Q: The target is 5-oxoprolinase from Sphingobacterium: MSTTRSFYQHLLEKFSAYSTEELIHLNNETVKSQGWGSSRATFRTAIIAAFSKKGIDLSHIVTKNDGFTSILSVPVKLVENTLVPINGDPSIGRD

The starting nanobody, numbered sequentially along its chain, is: DVQLQASGGGSVQAGGSLRLSCVASQNINRFILMGWYRQVPGSQRERVALIFETTGFYAGSVEGRFTISRDNAKNSIYLQMNNLKPEDSAVYYCRALSKDSYWGQGTQVTVSS

In silico complex, binder last:
Amino acid sequence: MSTTRSFYQHLLEKFSAYSTEELIHLNNETVKSQGWGSSRATFRTAIIAAFSKKGIDLSHIVTKNDGFTSILSVPVKLVENTLVPINGDPSIGRD
Amino acid sequence: DVQLQASGGGSVQAGGSLRLSCVASQNINRFILMGWYRQVPGSQRERVALIFETTGFYAGSVEGRFTISRDNAKNSIYLQMNNLKPEDSAVYYCRALSKDSYWGQGTQVTVSS
């Protein structure tokens, strides 16, 4: 079996080359989509990692509880250097 | 300037299949997403399926019945629609997204019970 680049690494490289505006569009269009289970989670994780690599404050959408990291699946906007849920509420389903 | 031309709509009985095509006037590798949306008169356009490279994402109402695909050599995306239901009747639009959004002209899908 040959060494292959993981799907996650491919996504992270591609997303890291996008602008912040493009990443926001990508997030906002895909957050409520159905897809293949773990591949959807991998897609979401790569988007968040790409935002983090750009030095953007993710504290409003990423939480850590008892060693577990949770990422909100919500539309966002950039306010200064911080991603915030649209309407300032971490709840999903707001325009 | 980007032009998208959608085709493949038509009339079919419930349970039938249709395949929609969307041909772009430019290399589709330049878009971050492409996809299909649909609209019934009097309602907002709704997202049906998106494709990122070869990865498809679907609305819950079509998951398992519709398949989006992409052919870079033909600058095209496709929507294979199986087990069609009357509630799938709508005008279907393809979309390409970058910093700007580009929409094709619609193609009508009508599913009779």

A: All structures and binding effects here, however plausible, are predicted rather than measured.

Q: The first trial is E53T/S98N. Binder E53 hydrogen-bonds to target H10 and forms a salt bridge with K14, while the S98 backbone bonds to target H25. What is the expected affinity change?

A: A large decrease. N98 keeps the backbone bond, but T53 only grazes target H10. The binder shifts, and its Y58 loses a backbone bond to target Q34. Short, neutral threonine cannot replace the salt bridge, which probably contributes.

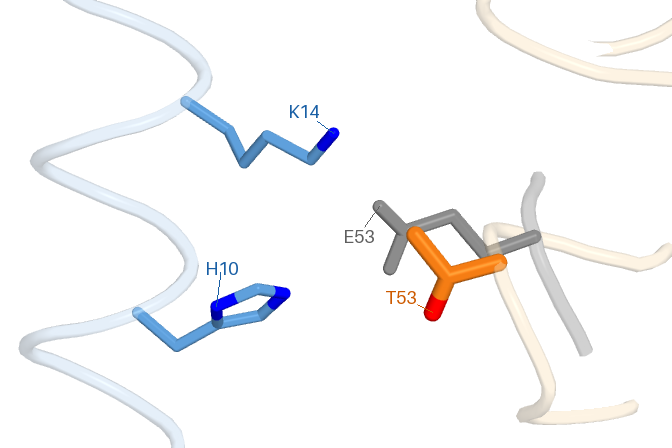
E53T beside target H10 and K14, with the old side chain gray, the new one orange and target residues blue. These views use one predicted model apiece and draw its polar contacts as dashes; only those that persist from model to model count as bonds in the text.

Q: Binder F52 lies against target L11, K14, F15, Y18 and F43, and T55 brushes target F7. Does F52L/T55S improve, impair or maintain predicted binding?

A: It likely impairs it severely, and no reliable pose emerges. Leucine may be too small for this largely hydrophobic pocket, though its effect is not isolated.

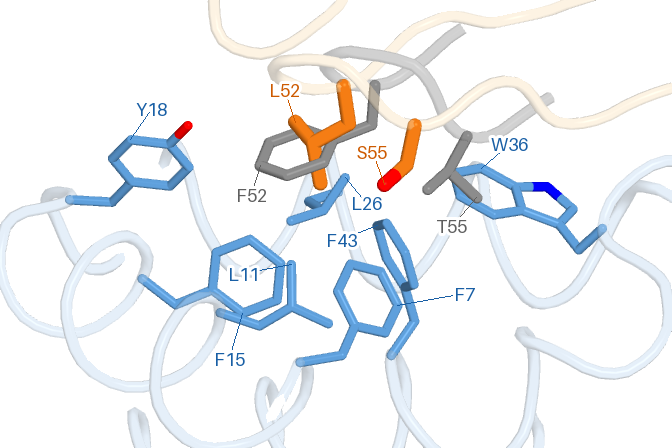
F52L/T55S with target F7, L11, F15, Y18 and F43.

Q: Binder I32 rests on target Y18 and E22, and T55 hardly reaches target F7. Does I32V/T55I hurt or help?

A: It is predicted to help, and becomes the parent for further substitutions. V32 keeps both contacts and adds target L26, while I55 settles against target F7 and F43. Covering those rings with a nonpolar side chain plausibly drives the gain.

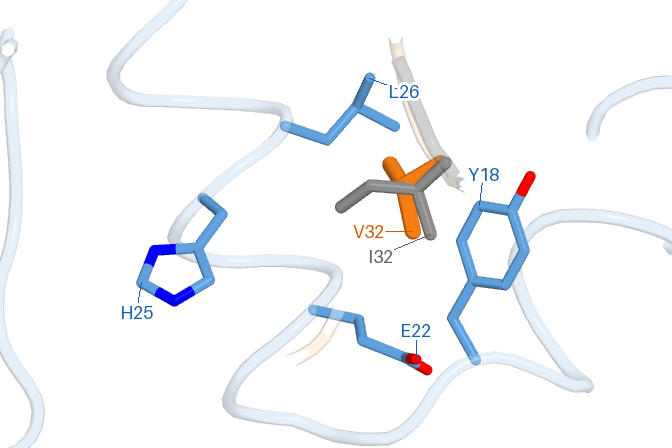
I32V with target Y18, E22, H25 and L26.

Q: Binder G56 has no steady partner, R95 forms a salt bridge with target E29, and K99 leans on target E22. True or false: G56F/R95S/K99S weakens binding.

A: True, predicted binding is weaker. Neither F56 nor S95 holds a contact, and S99 only skims target E21, E22 and H25. Removing two positive charges near target glutamates may cost something, but the substitutions cannot be separated.

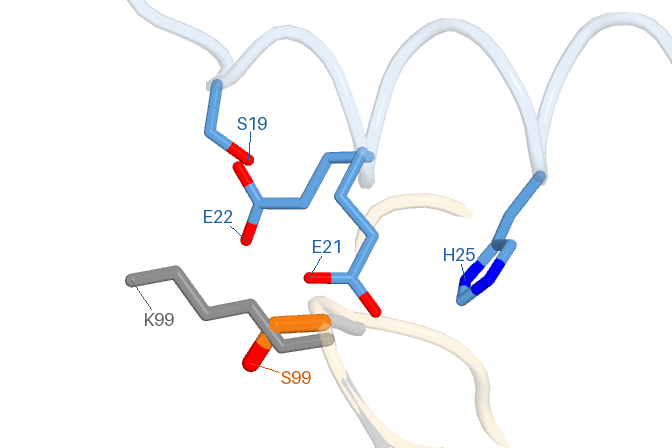
K99S with target S19, E21, E22 and H25.

Q: Binder L50 touches target E29, and F52 occupies the pocket around target F15. Does L50P/F52R strengthen binding?

A: No, modelled binding gets far weaker, with no dependable pose. Proline may distort the binder's strand, and arginine would put a charge among mostly nonpolar side chains.

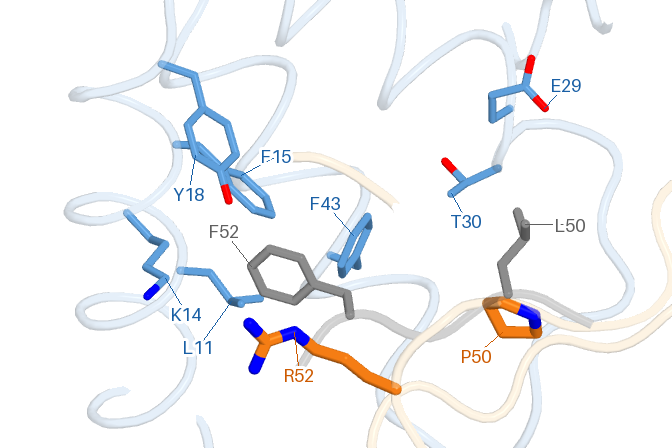
L50P/F52R laid onto the parent's pose, with target F15, Y18, E29 and F43.

Q: In CDR3, L97 sits against target H25, and S98 now only grazes target E22 and H25. Characterise the outcome of L97Y/S98A.

A: Impaired binding is predicted. Y97 keeps target H25 and adds packing and a hydrogen bond with E29, while A98 remains marginal. These contacts do not explain the decline.

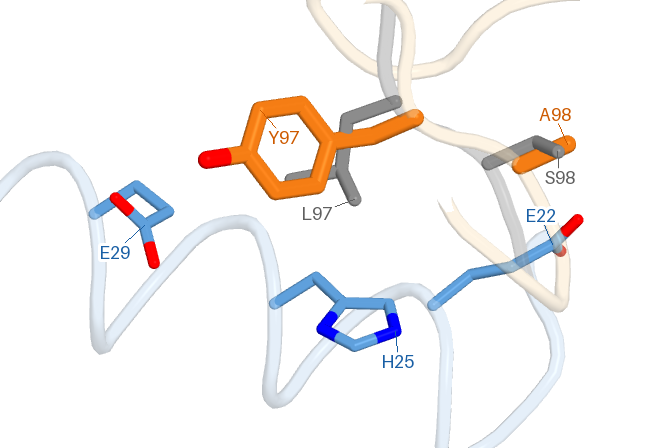
L97Y/S98A with target E22, H25 and E29.

Q: Binder V32 meets target Y18, E22 and L26, and E53 pairs with target H10 and K14. What affinity change is expected for V32W/E53N?

A: A steep decrease, and the binder cannot be placed with confidence. Tryptophan may crowd a site that suits valine, while asparagine gives up the charge that complements target K14.

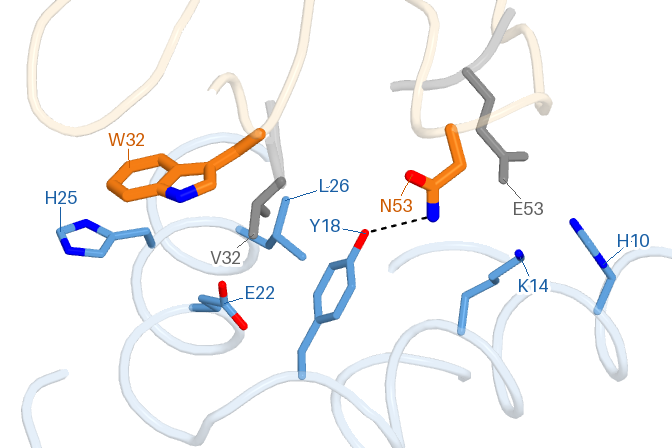
V32W/E53N with target H10, K14, Y18, E22 and L26.

Q: Binder L33 nestles against target L26, E29 and T30, and R95 pairs with that same E29. What is your estimate for L33N/R95I?

A: It likely impairs binding greatly, leaving no trustworthy pose. Losing nonpolar packing and a salt bridge together could loosen the hold on this target helix.

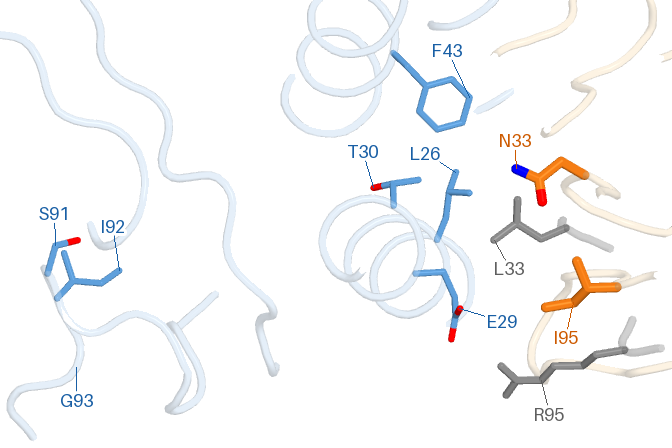
L33N/R95I with target L26, E29, T30 and F43.

Q: Binder F52 sits in the pocket lined by target F15 and Y18, and L97 touches target H25. Say whether F52Y/L97F hurts or helps.

A: It helps in the prediction and becomes the parent. Y52 hydrogen-bonds to target Y18 and trades contact with K14 for L26, which binder V32 releases. F97 spans target H25 and E29. Both the added hydroxyl at 52 and the broader side chain at 97 may contribute.

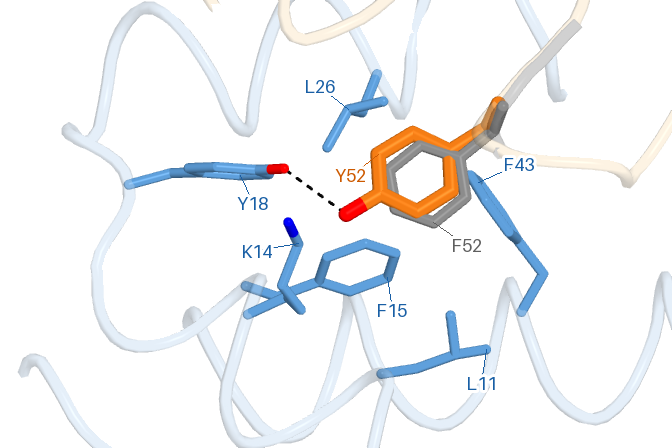
F52Y with target L11, F15, Y18, L26 and F43.

Q: Binder L33 contacts target L26, E29 and T30; F57 covers target T30, S33 and F43; and K99 touches target E22 and bonds to H25 through its backbone. True or false: L33V/F57V/K99S weakens binding.

A: True, it is expected to become much weaker, and no clear pose is found. Shortening three side chains at once probably removes too much packing.

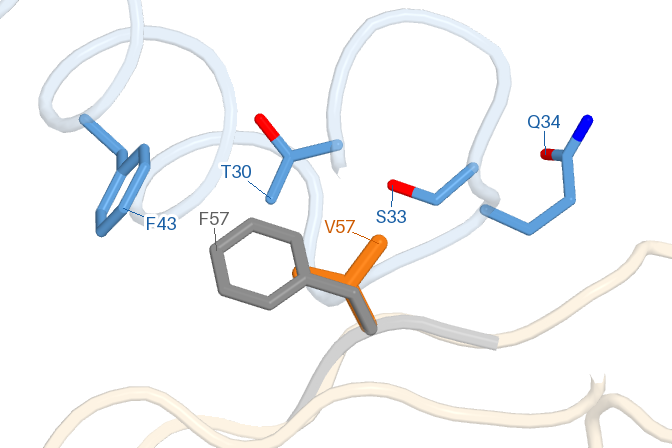
F57V laid onto the parent's pose, with target T30, S33, Q34 and F43.

Q: Binder L50 touches target E29 and T30, Y52 fills the pocket beside target Y18, and I55 covers target F7 and F43. Does L50Y/Y52T/I55Y strengthen binding?

A: No, computed binding is far weaker, and the pose moves. Y50 and Y55 gain hydrogen bonds to target T30 and S39 respectively, but T52 reaches only target F43. The new bonds apparently cannot make up for an emptied pocket.

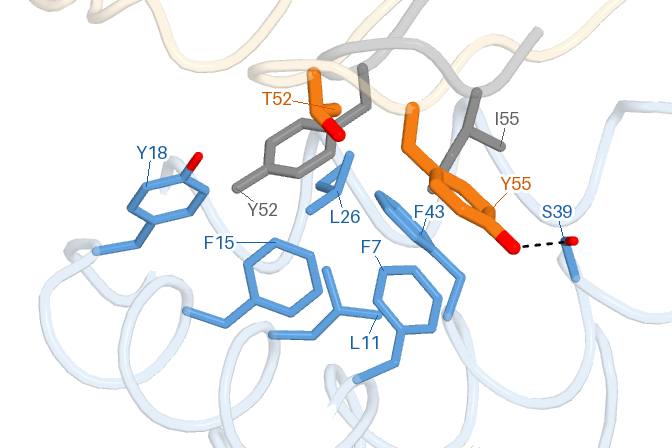
Y52T/I55Y with target F7, F15, Y18, S39 and F43.

Q: Binder F57 lies on target T30, S33 and F43, and F97 on target H25 and E29. How would you characterise F57Y/F97Y?

A: Predicted binding is badly impaired. Y97 adds a hydrogen bond to target E29, while Y57 leaves target T30 and F43 for G35 and W36. Binder Y58 loses its backbone bond to target Q34, so the hydroxyl at 57 may upset the fit along this loop.

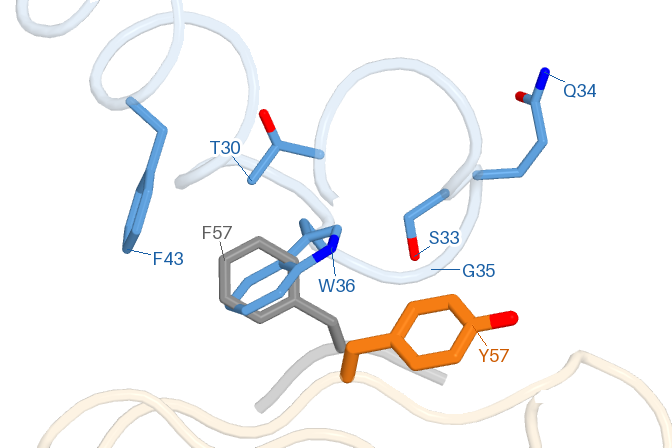
F57Y with target T30, S33, Q34, G35, W36 and F43.

Q: Binder Y52 bonds to target Y18 in the pocket, I55 contacts target F7 and F43, and D100 brushes target H25. What is the expected affinity change for Y52N/I55L/D100S?

A: A large decrease. L55 adds target W36 and S100 stays peripheral, but N52 scarcely reaches target F15 and F43. Losing the ring at 52 is the likeliest cause.

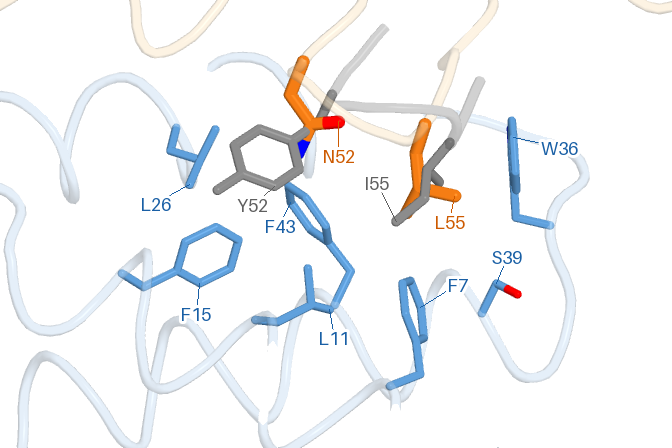
Y52N/I55L with target F7, L11, F15, W36 and F43.

Q: Binder G56 lacks a steady contact, F57 rests on target T30, S33 and F43, and R95 now just grazes target E29. Estimate the effect of G56Q/F57L/R95N.

A: It likely improves binding, and becomes the parent. L57 exchanges target F43 for W36, Q56 brushes target Q34 and G35, and N95 has no steady partner. Binder E63 gains a bond to the target G35 backbone, while other contacts rearrange. A better fit along the target loop is plausible, though no single substitution can take the credit.

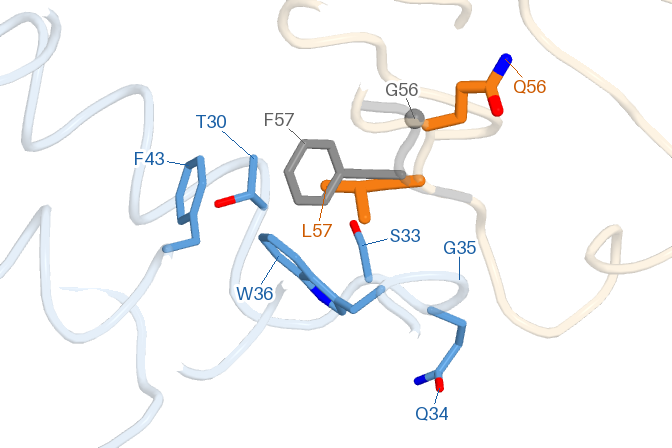
G56Q/F57L with target T30, S33, Q34, G35 and W36.

Q: Binder L33 meets target L26, E29 and T30; L57 meets target T30, S33 and W36; and F97 now touches target E22 and H25. Does L33N/L57K/F97Y hurt or help?

A: It is predicted to hurt greatly. K57 bonds to target S33 and Y97 keeps target H25, which N33 only skims. The binder shifts, and its Y37 and R47 lose hydrogen bonds to target E29. Polar replacements for both leucines probably undermine the packing around target T30.

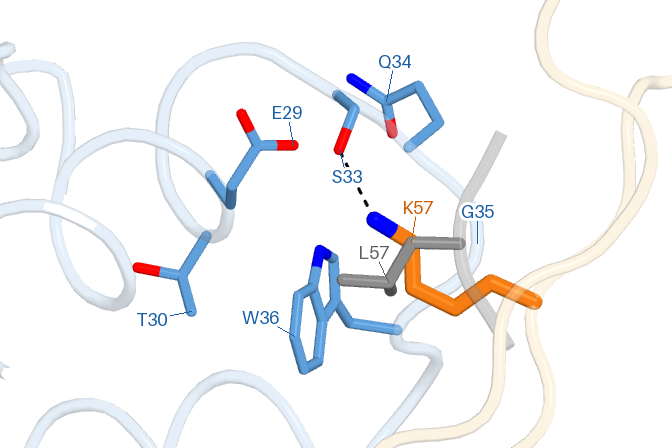
L57K with target E29, T30, S33, G35 and W36.

Q: Binder I55 covers target F7, W36 and F43, and Y58 bonds backbone to backbone with target Q34. True or false: I55G/Y58E weakens binding.

A: True, modelled binding falls sharply, without a credible pose. Glycine has no side chain to cover the aromatic patch, a likely cost. Glutamate could in principle keep the backbone bond, so its share is unclear.

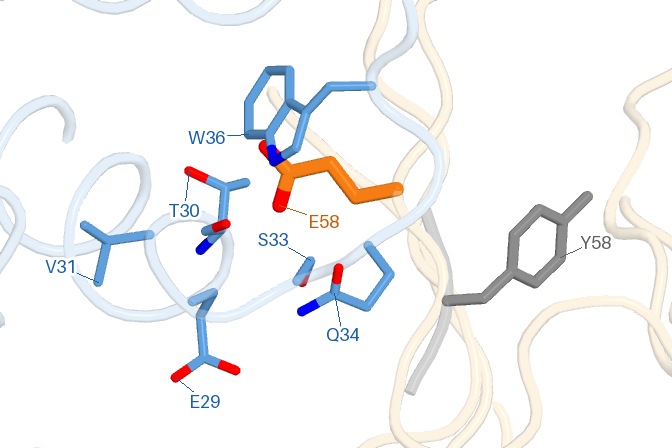
Y58E laid onto the parent's pose, with target T30, S33, Q34 and W36.

Q: Binder L50 contacts target E29 and T30, E53 engages target H10 and K14, and L57 touches target T30, S33 and W36. Does L50I/E53I/L57T strengthen binding?

A: No, it is predicted to be far weaker, and the pose is uncertain. Isoleucine cannot form the salt bridge, and side chains that branch near the backbone may fit the two leucine sites poorly.

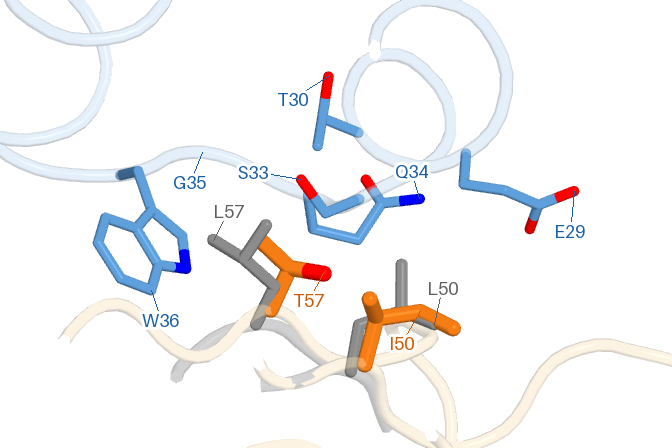
L50I/L57T with target E29, T30, S33 and W36.

Q: Binder Y58 has its backbone bond to target Q34, and F97 lies against target E22 and H25. Characterise the outcome of Y58H/F97Y.

A: Predicted binding is essentially unchanged, so the parent stays. Both new residues keep those contacts, although binder E63 loses its bond to target G35. A backbone bond need not depend on the side chain, which may explain the tolerance at 58.

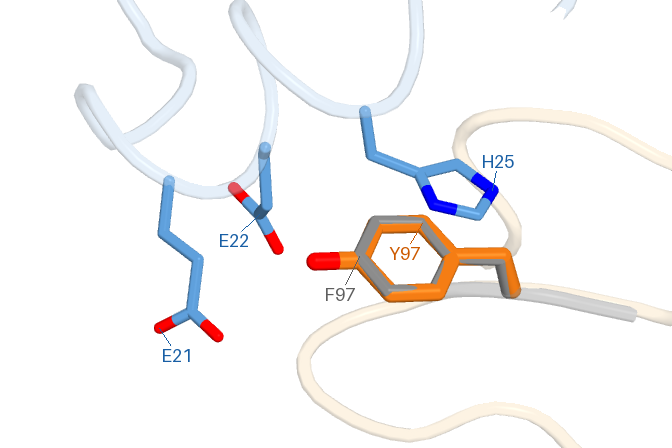
F97Y with target E21, E22 and H25.

Q: Binder Y52 contacts target F15, L26 and F43 and bonds to Y18, while F97 touches target E22 and H25. What affinity change is expected for Y52W/F97H?

A: A large decrease. W52 still bonds to target Y18 but trades L26 for L11 and K14. H97 loses target E22, and binder L50 loses target T30. Tryptophan may be too bulky to sit as tyrosine does, or histidine may pack less well.

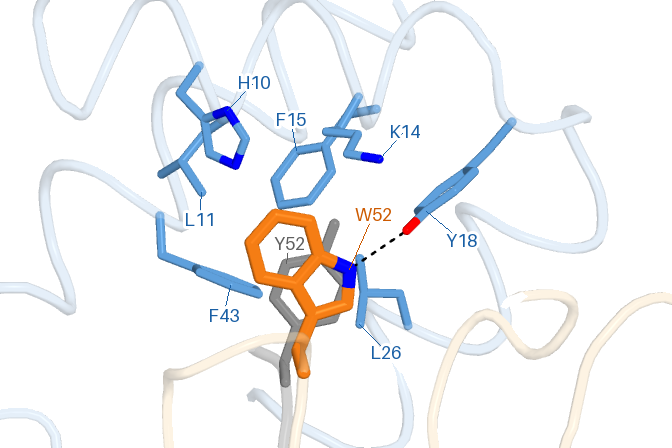
Y52W with target L11, K14, F15, Y18, L26 and F43.

Q: Which design is best overall?

A: The parent carrying I32V/F52Y/T55I/G56Q/F57L/R95N/L97F, which has a confidently modelled interface and is predicted to bind far better than the start. Its sequence is: DVQLQASGGGSVQAGGSLRLSCVASQNINRFVLMGWYRQVPGSQRERVALIYETIQLYAGSVEGRFTISRDNAKNSIYLQMNNLKPEDSAVYYCNAFSKDSYWGQGTQVTVSS

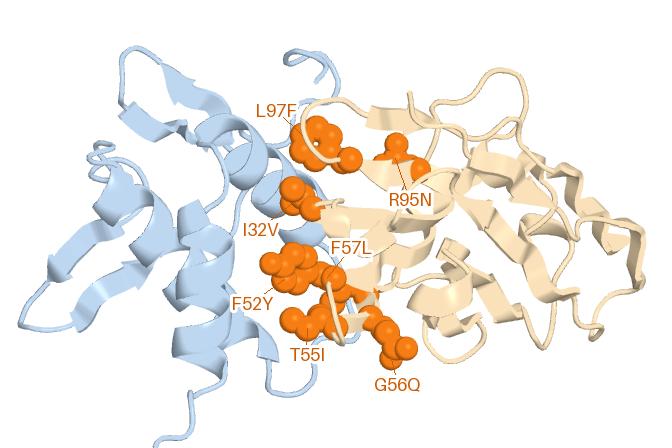
The final complex, with the target pale blue, the binder pale orange and side chains that differ from the start as orange spheres.

Q: What does this target want from a binder?

A: The predictions favor an interface centred on CDR2. They prefer tyrosine or phenylalanine at binder position 52 for the pocket at target F15, Y18 and F43, a nonpolar residue such as isoleucine at 55 for target F7, and leucine at 57 beside target W36. Binder E53 complements target H10 and K14.

Along the target helix spanning E22 to T30, they favor aliphatic packing from binder V32, L33 and L50, with phenylalanine or tyrosine at 97. Binder Y37 and R47 hold target E29, and the backbone at 58 pairs with target Q34. The salt bridge from binder R95 appears dispensable.

They disfavor small, charged or oversized residues at 52, loss of the acid at 53, glycine at 55, and polar residues at 33 or 57. Extra hydrogen bonds do not seem to repay lost packing. Since every trial combines substitutions, each single-position preference remains an inference.